# Mutating a minibinder against a phage protein

The target is a phage protein, or possibly one domain of it. Its site is a mostly helical surface of hydrophobic side chains bordered by charged ones.

Target: MLDLTAINANLYQIKMADGETLTLKRPTQALFESIIKIGELSKNSTDSKVMEQVMEIFCRILNRNTSNKSFTLGELQDDYDFTVALMVIGDYMKYYADEITAKVNFQVAQ

Starting binder, with two helices: MNEAVEFLEEKMEYSEEKLKEVKNDEGIDPKDKKIAVKILEKIVKILMILYKLAIRFLKRKKKEKQ

Predicted complex (target, then binder):
Amino acid sequence: MLDLTAINANLYQIKMADGETLTLKRPTQALFESIIKIGELSKNSTDSKVMEQVMEIFCRILNRNTSNKSFTLGELQDDYDFTVALMVIGDYMKYYADEITAKVNFQVAQ
Amino acid sequence: MNEAVEFLEEKMEYSEEKLKEVKNDEGIDPKDKKIAVKILEKIVKILMILYKLAIRFLKRKKKEKQ
């Protein structure tokens, strides 16, 4: 069985514009489902509503930091472009994909 | 803007290749493979969603300039 809790030592890190590095907890199942739901609803949503929903996901991800920092949606909407939010969410997801694959392959390659 | 589309496309393609690697690796324990494949499929789906949203946003920006 793949034990995803055993890989918590390799958490995603992002360097913020101020030079500070944030370490983020792994995505939850609820986060996955929230993003998938945005995709399903986006076909019938205004661009403005979709952009707000994406910024909300970005805020949730940054608030999963291990440094006890708190970010607000308004603060992030002021500081970050929508496309930056998409890139961060995507990089966060790709990191998790790479880590899961590496853990499975490490057991085999020995 | 084009930067985000290219970035997300790269991440999506990378994750699709990892999914293929895990699916095709007969040395992986079947229970571990099933779990990993399920998670990787969701990640690939999410990256596709983000990619399509980036394209939608790029198309909106072009219309606003016209």

All structures and outcomes here are model predictions, not measurements. Each mutant is compared with the parent, the best design so far, and is dropped unless it improves on it. Binder residues are given by position, while names such as F32 always belong to the target.

## The target-facing side of helix 2

We start with I to V at position 28, a loop residue against V104 and V108, and F to W at 57, against M51, F82 and T83. Per the model, these mutations probably do not alter affinity. Both keep their partners, so the larger ring seems to add nothing.

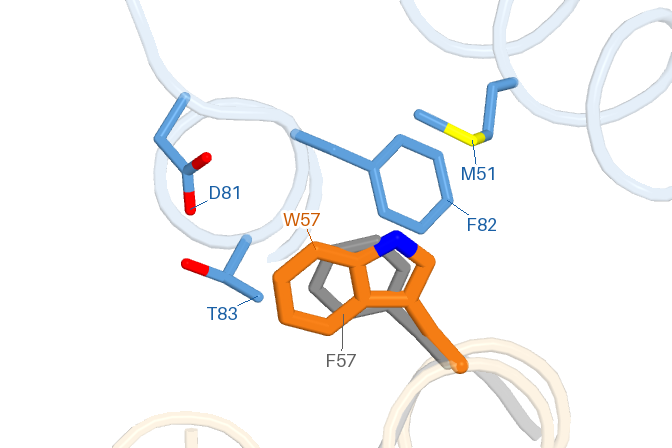
F to W at 57 beside M51, F82 and T83, with the old side chain gray, the new orange and the target blue. Only one of the repeated predictions is pictured each time, with dashes for its possible hydrogen bonds; the text goes by what most predictions agree on, which may be fewer bonds.

Next come D to T at 32 (grazing Q107), L to P at 47 (on G90 and M93), L to Q at 50 (on L86 and I89) and F to K at 57. Predicted binding is greatly reduced. The model cannot place the binder reliably, perhaps because proline disrupts the helix and polar groups replace hydrophobic ones.

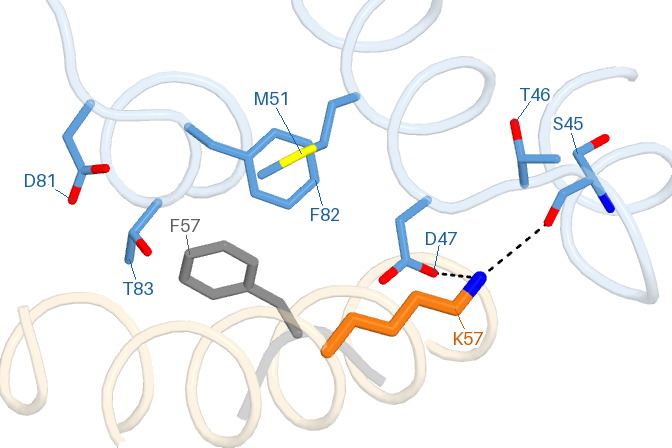
F to K at 57, with M51, F82 and T83.

Now take D to Y at 29 (off the interface), D to L at 32, L to F at 50, and I to F at 43 (among F32, M93, Y96 and A97). This mutant loses much of its predicted affinity. The phenylalanines reach additional residues, but the tyrosine at 14 loses its hydrogen bond to D98, suggesting that bulk displaces the binder.

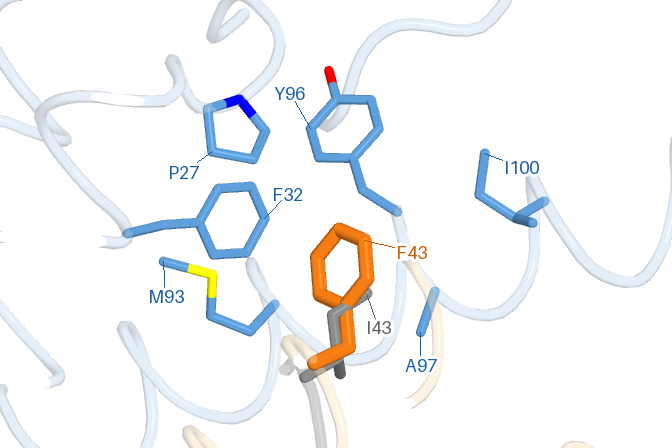
I to F at 43, with F32, M93, Y96 and A97.

Another mutant pairs I to L at 43 with R to Y at 56, where arginine forms a salt bridge with D47 and hydrogen bonds to the S42 and S45 backbone. In simulations, it is predicted to bind less favorably than the parent. Leucine loses F32 and Y96, and tyrosine hydrogen-bonds to D47 without pairing charges. Either could be costly.

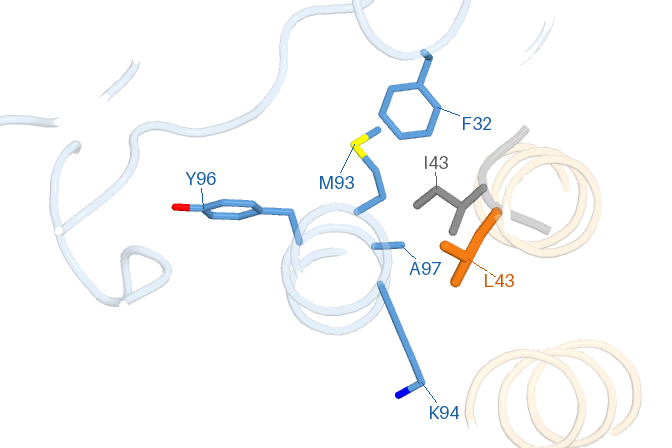
I to L at 43, with F32, M93 and Y96.

## The margins of the interface

Modeled here are E to L at 3 (grazing M87), D to R at 29, I to V at 49 (on I36 and G39) and A to H at 54 (grazing L86). They appear to leave predicted binding unaffected. Valine trades I36 for I38 and histidine meets T83 and L86, suggesting some latitude here.

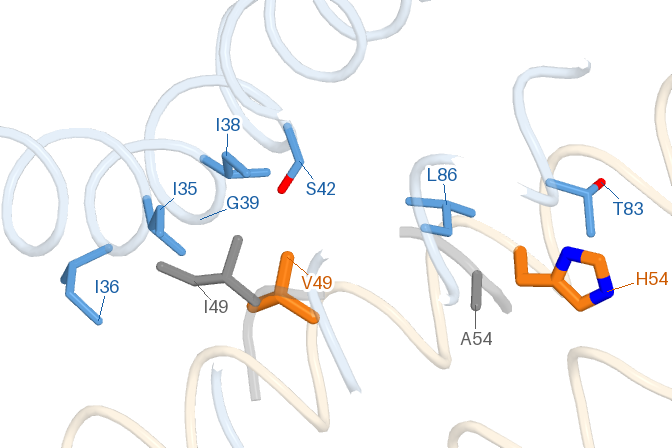
I to V at 49 and A to H at 54, with I38, G39, T83 and L86.

Consider D to N at 32 and K to R at 42, where lysine bonds with Q29 and E33. With these, the modeled binder holds the target about as firmly. Arginine preserves both interactions, and asparagine's new hydrogen bond to Q107 brings no evident gain.

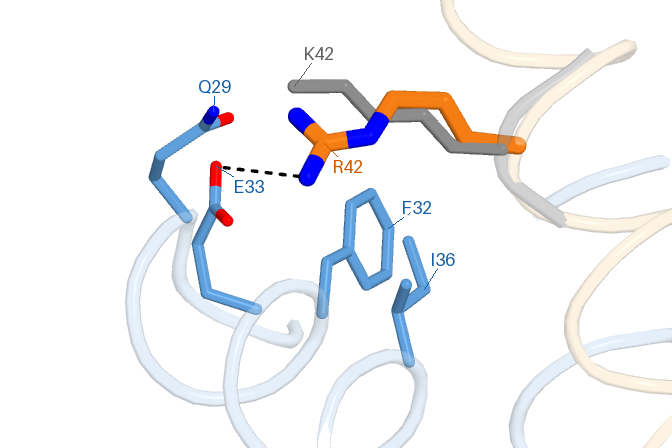
K to R at 42, with Q29, F32 and E33.

We turn to E to Y at 3, near M87, and F to T at 57, on M51, F82 and T83. Per the model, the pair probably boosts affinity, and this mutant becomes the parent. Tyrosine lies against M87, while threonine keeps only T83. A large ring at 57 seems dispensable, though either mutation could explain the gain.

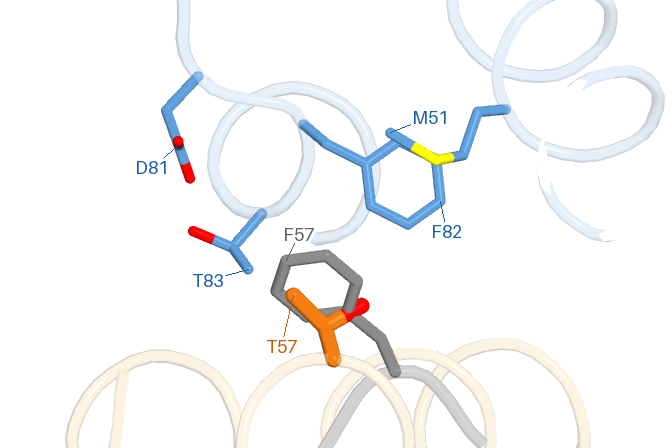
F to T at 57, with M51, F82 and T83.

## Where the two helices meet the target

The next mutations are V to L at 22 (on T101) and L to I at 53 (on V50 and L86). Predicted binding falls sharply. Isoleucine adds F82, but position 22 leaves T101 and the hydrogen bond to D98 disappears. Altered branching may shift how the helices sit.

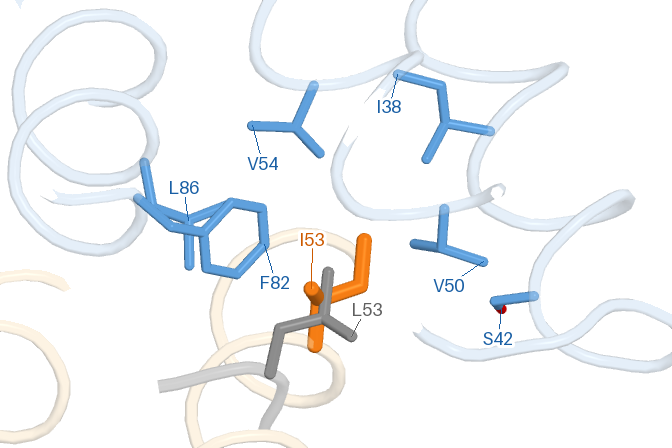
L to I at 53, with V50, F82 and L86.

Now combine F to T at 7 (on M87 and D91), L to I at 40 (on A97 and I100), and two mutations off the interface, I to E at 35 and V to I at 44. The mutant loses a great deal of predicted affinity. Threonine only skims M87 and position 40 shifts to T101, so lost hydrophobic cover is a plausible cause.

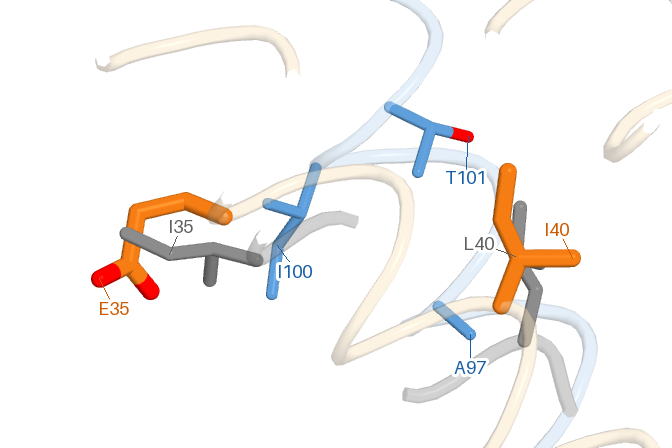
L to I at 40 and I to E at 35, with A97, I100 and T101.

Then come F to L at 7, L to I at 8 (on L86), S to Q at 15 (grazing K94 and A97) and D to M at 32 (grazing V104 and Q107). Simulations predict that this mutant binds far less favorably. Position 7 loses D91, and glutamine bonds to D98 while the tyrosine at 14 lets go, possibly a poor exchange.

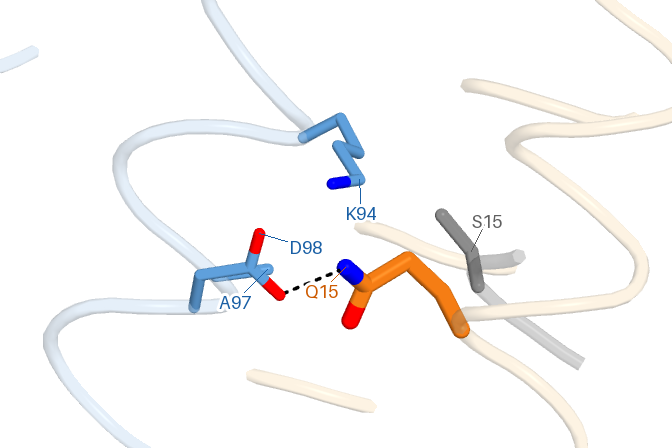
S to Q at 15, with K94, A97 and D98.

Here we model K to R at 18 (on T101) and E to P at 26 (off the interface). Computed binding appears unaffected. Arginine keeps the charge and the T101 contact, and a loop usually tolerates proline better than a helix does.

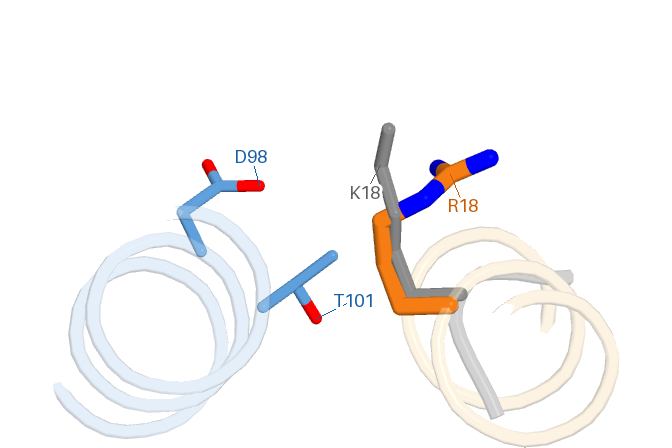
K to R at 18, with D98 and T101.

Take S to A at 15, K to F at 18, V to N at 22 (on T101) and I to F at 39 (on F32 and I100). The modeled binder holds the target much less firmly. Both rings gain neighbors, yet position 14 again loses D98, so crowding may be responsible.

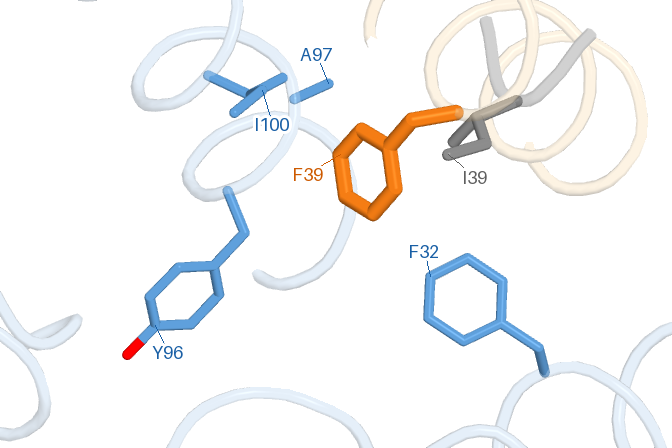
I to F at 39, with F32, Y96, A97 and I100.

The next set is S to V at 15 (grazing K94 and A97), K to R at 18 (on T101), K to R at 20 (off the interface) and T to H at 57 (on T83). Per the model, it probably raises affinity, and all four mutations pass to the new parent. Valine sits against K94 and A97 with the D98 hydrogen bond intact, and histidine reaches F82. Either may help, but neither is tested alone.

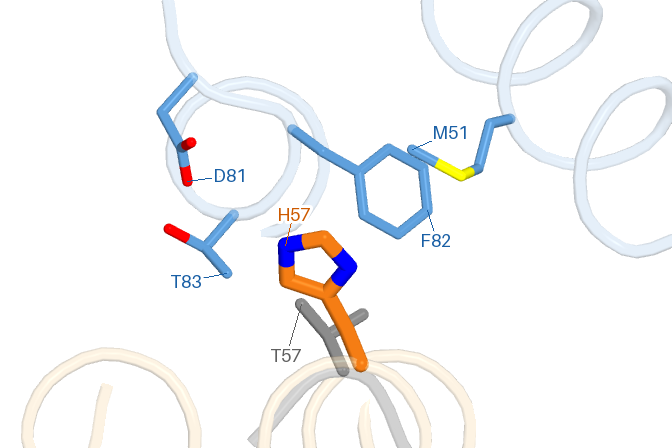
T to H at 57, with F82 and T83.

## The central groove and its flanks

We try M to S at 1 (off the interface) and L to M at 47 (on G90). Predicted binding is essentially unaltered. Methionine adds M93 and seems an adequate hydrophobic substitute.

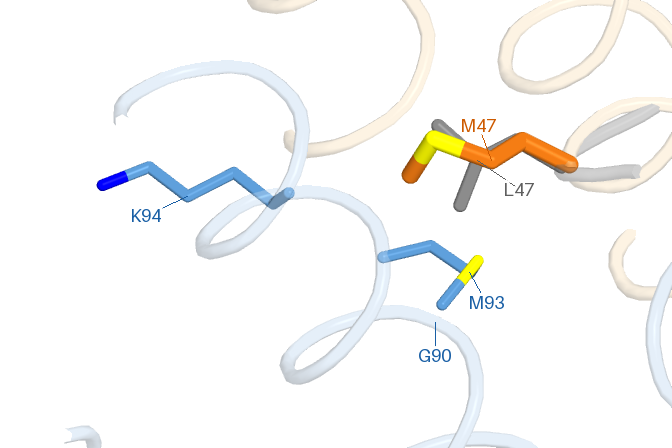
L to M at 47, with G90 and M93.

Another mutant carries F to W at 7 (on M87 and D91), K to Y at 42 (on F32 and I36), L to I at 53 (on V50 and L86) and A to L at 54 (grazing L86). It loses predicted affinity. All four gain interactions while some neighbors lose theirs, so contacts offer no clear explanation.

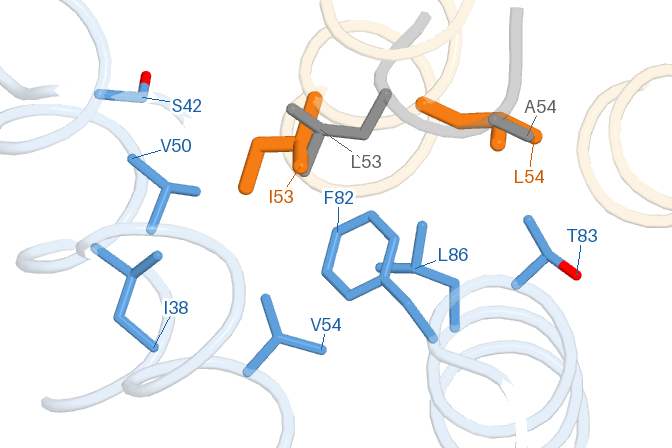
L to I at 53 and A to L at 54, with V50, F82, T83 and L86.

Now take V to L at 15 (on K94 and A97), I to A at 28 (on V104), A to G at 36 (grazing I100 and V104) and I to V at 43 (among F32, M93, Y96 and A97). In simulations, this mutant is predicted to bind less favorably. Position 15 loses A97, 28 recedes from V104, and 43 loses both aromatic partners, probably loosening the fit.

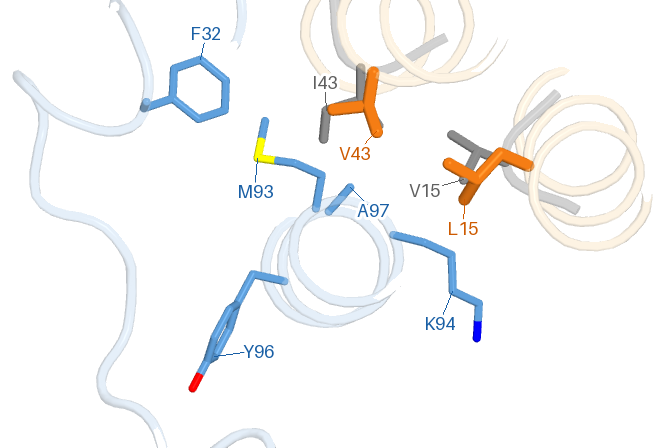
I to V at 43 and V to L at 15, with F32, K94, Y96 and A97.

Modeled next are K to F at 11 (salt-bridged to D91), Y to S at 14 (hydrogen-bonded to D98), E to G at 17 (off the interface) and R to L at 60 (salt-bridged to D47). They appear to impair predicted binding. All three polar links vanish, and a new salt bridge from position 18 to D98 apparently cannot compensate.

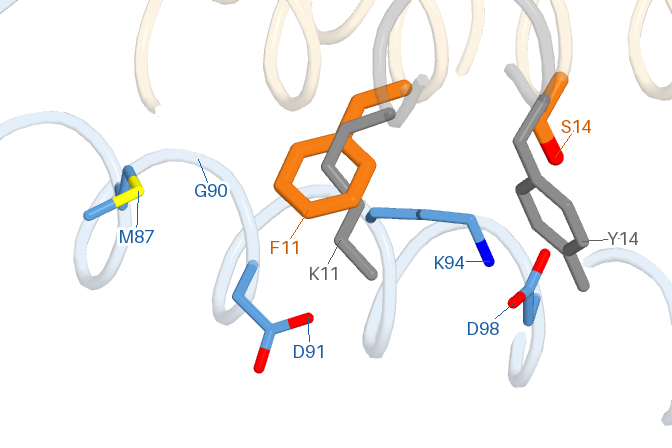
K to F at 11 and Y to S at 14, with D91, K94 and D98.

Consider I to L at 39 (on F32, Y96 and I100) and I to T at 46 (on F32, I35, I36 and M93). The modeled binder holds the target about as firmly. Leucine loses Y96 and threonine keeps only I35; the contacts do not explain this tolerance.

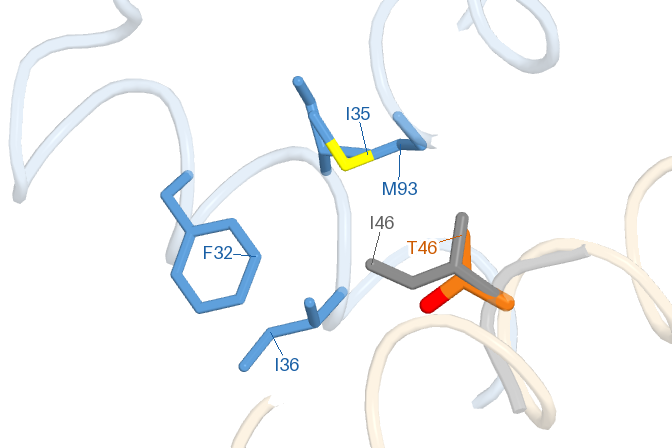
I to T at 46, with F32, I35, I36 and M93.

## What the target wants

The best design, predicted to bind far better than the start, carries E to Y at 3, S to V at 15, K to R at 18 and 20, and F to H at 57.

Final binder: MNYAVEFLEEKMEYVEERLREVKNDEGIDPKDKKIAVKILEKIVKILMILYKLAIRHLKRKKKEKQ

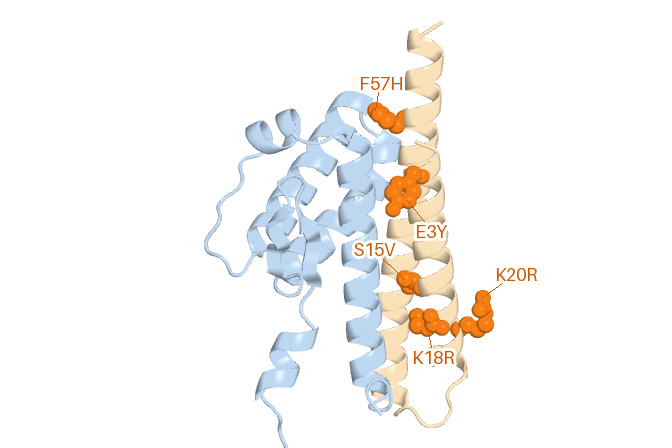
The final complex, target pale blue and binder pale orange, with mutated side chains as orange spheres.

The predictions favor medium aliphatic side chains along helix 2 at 39, 40, 43, 47, 50 and 53, especially isoleucine at 43 and leucine at 53. Helix 1 does best with aromatics at 3 and 7 over M87 and valine at 15, while histidine suits 57. Around this core, they favor lysine at 11 for D91, arginines at 56 and 60 for D47, and tyrosine at 14, whose hydrogen bond to D98 is lost only in mutants predicted to bind worse.

Because mutations come in groups, these preferences are inferences. They argue against proline within helix 2, larger rings at 39, 43 or 50, and removing the partners of the target's aspartates. More contacts alone do not predict tighter binding.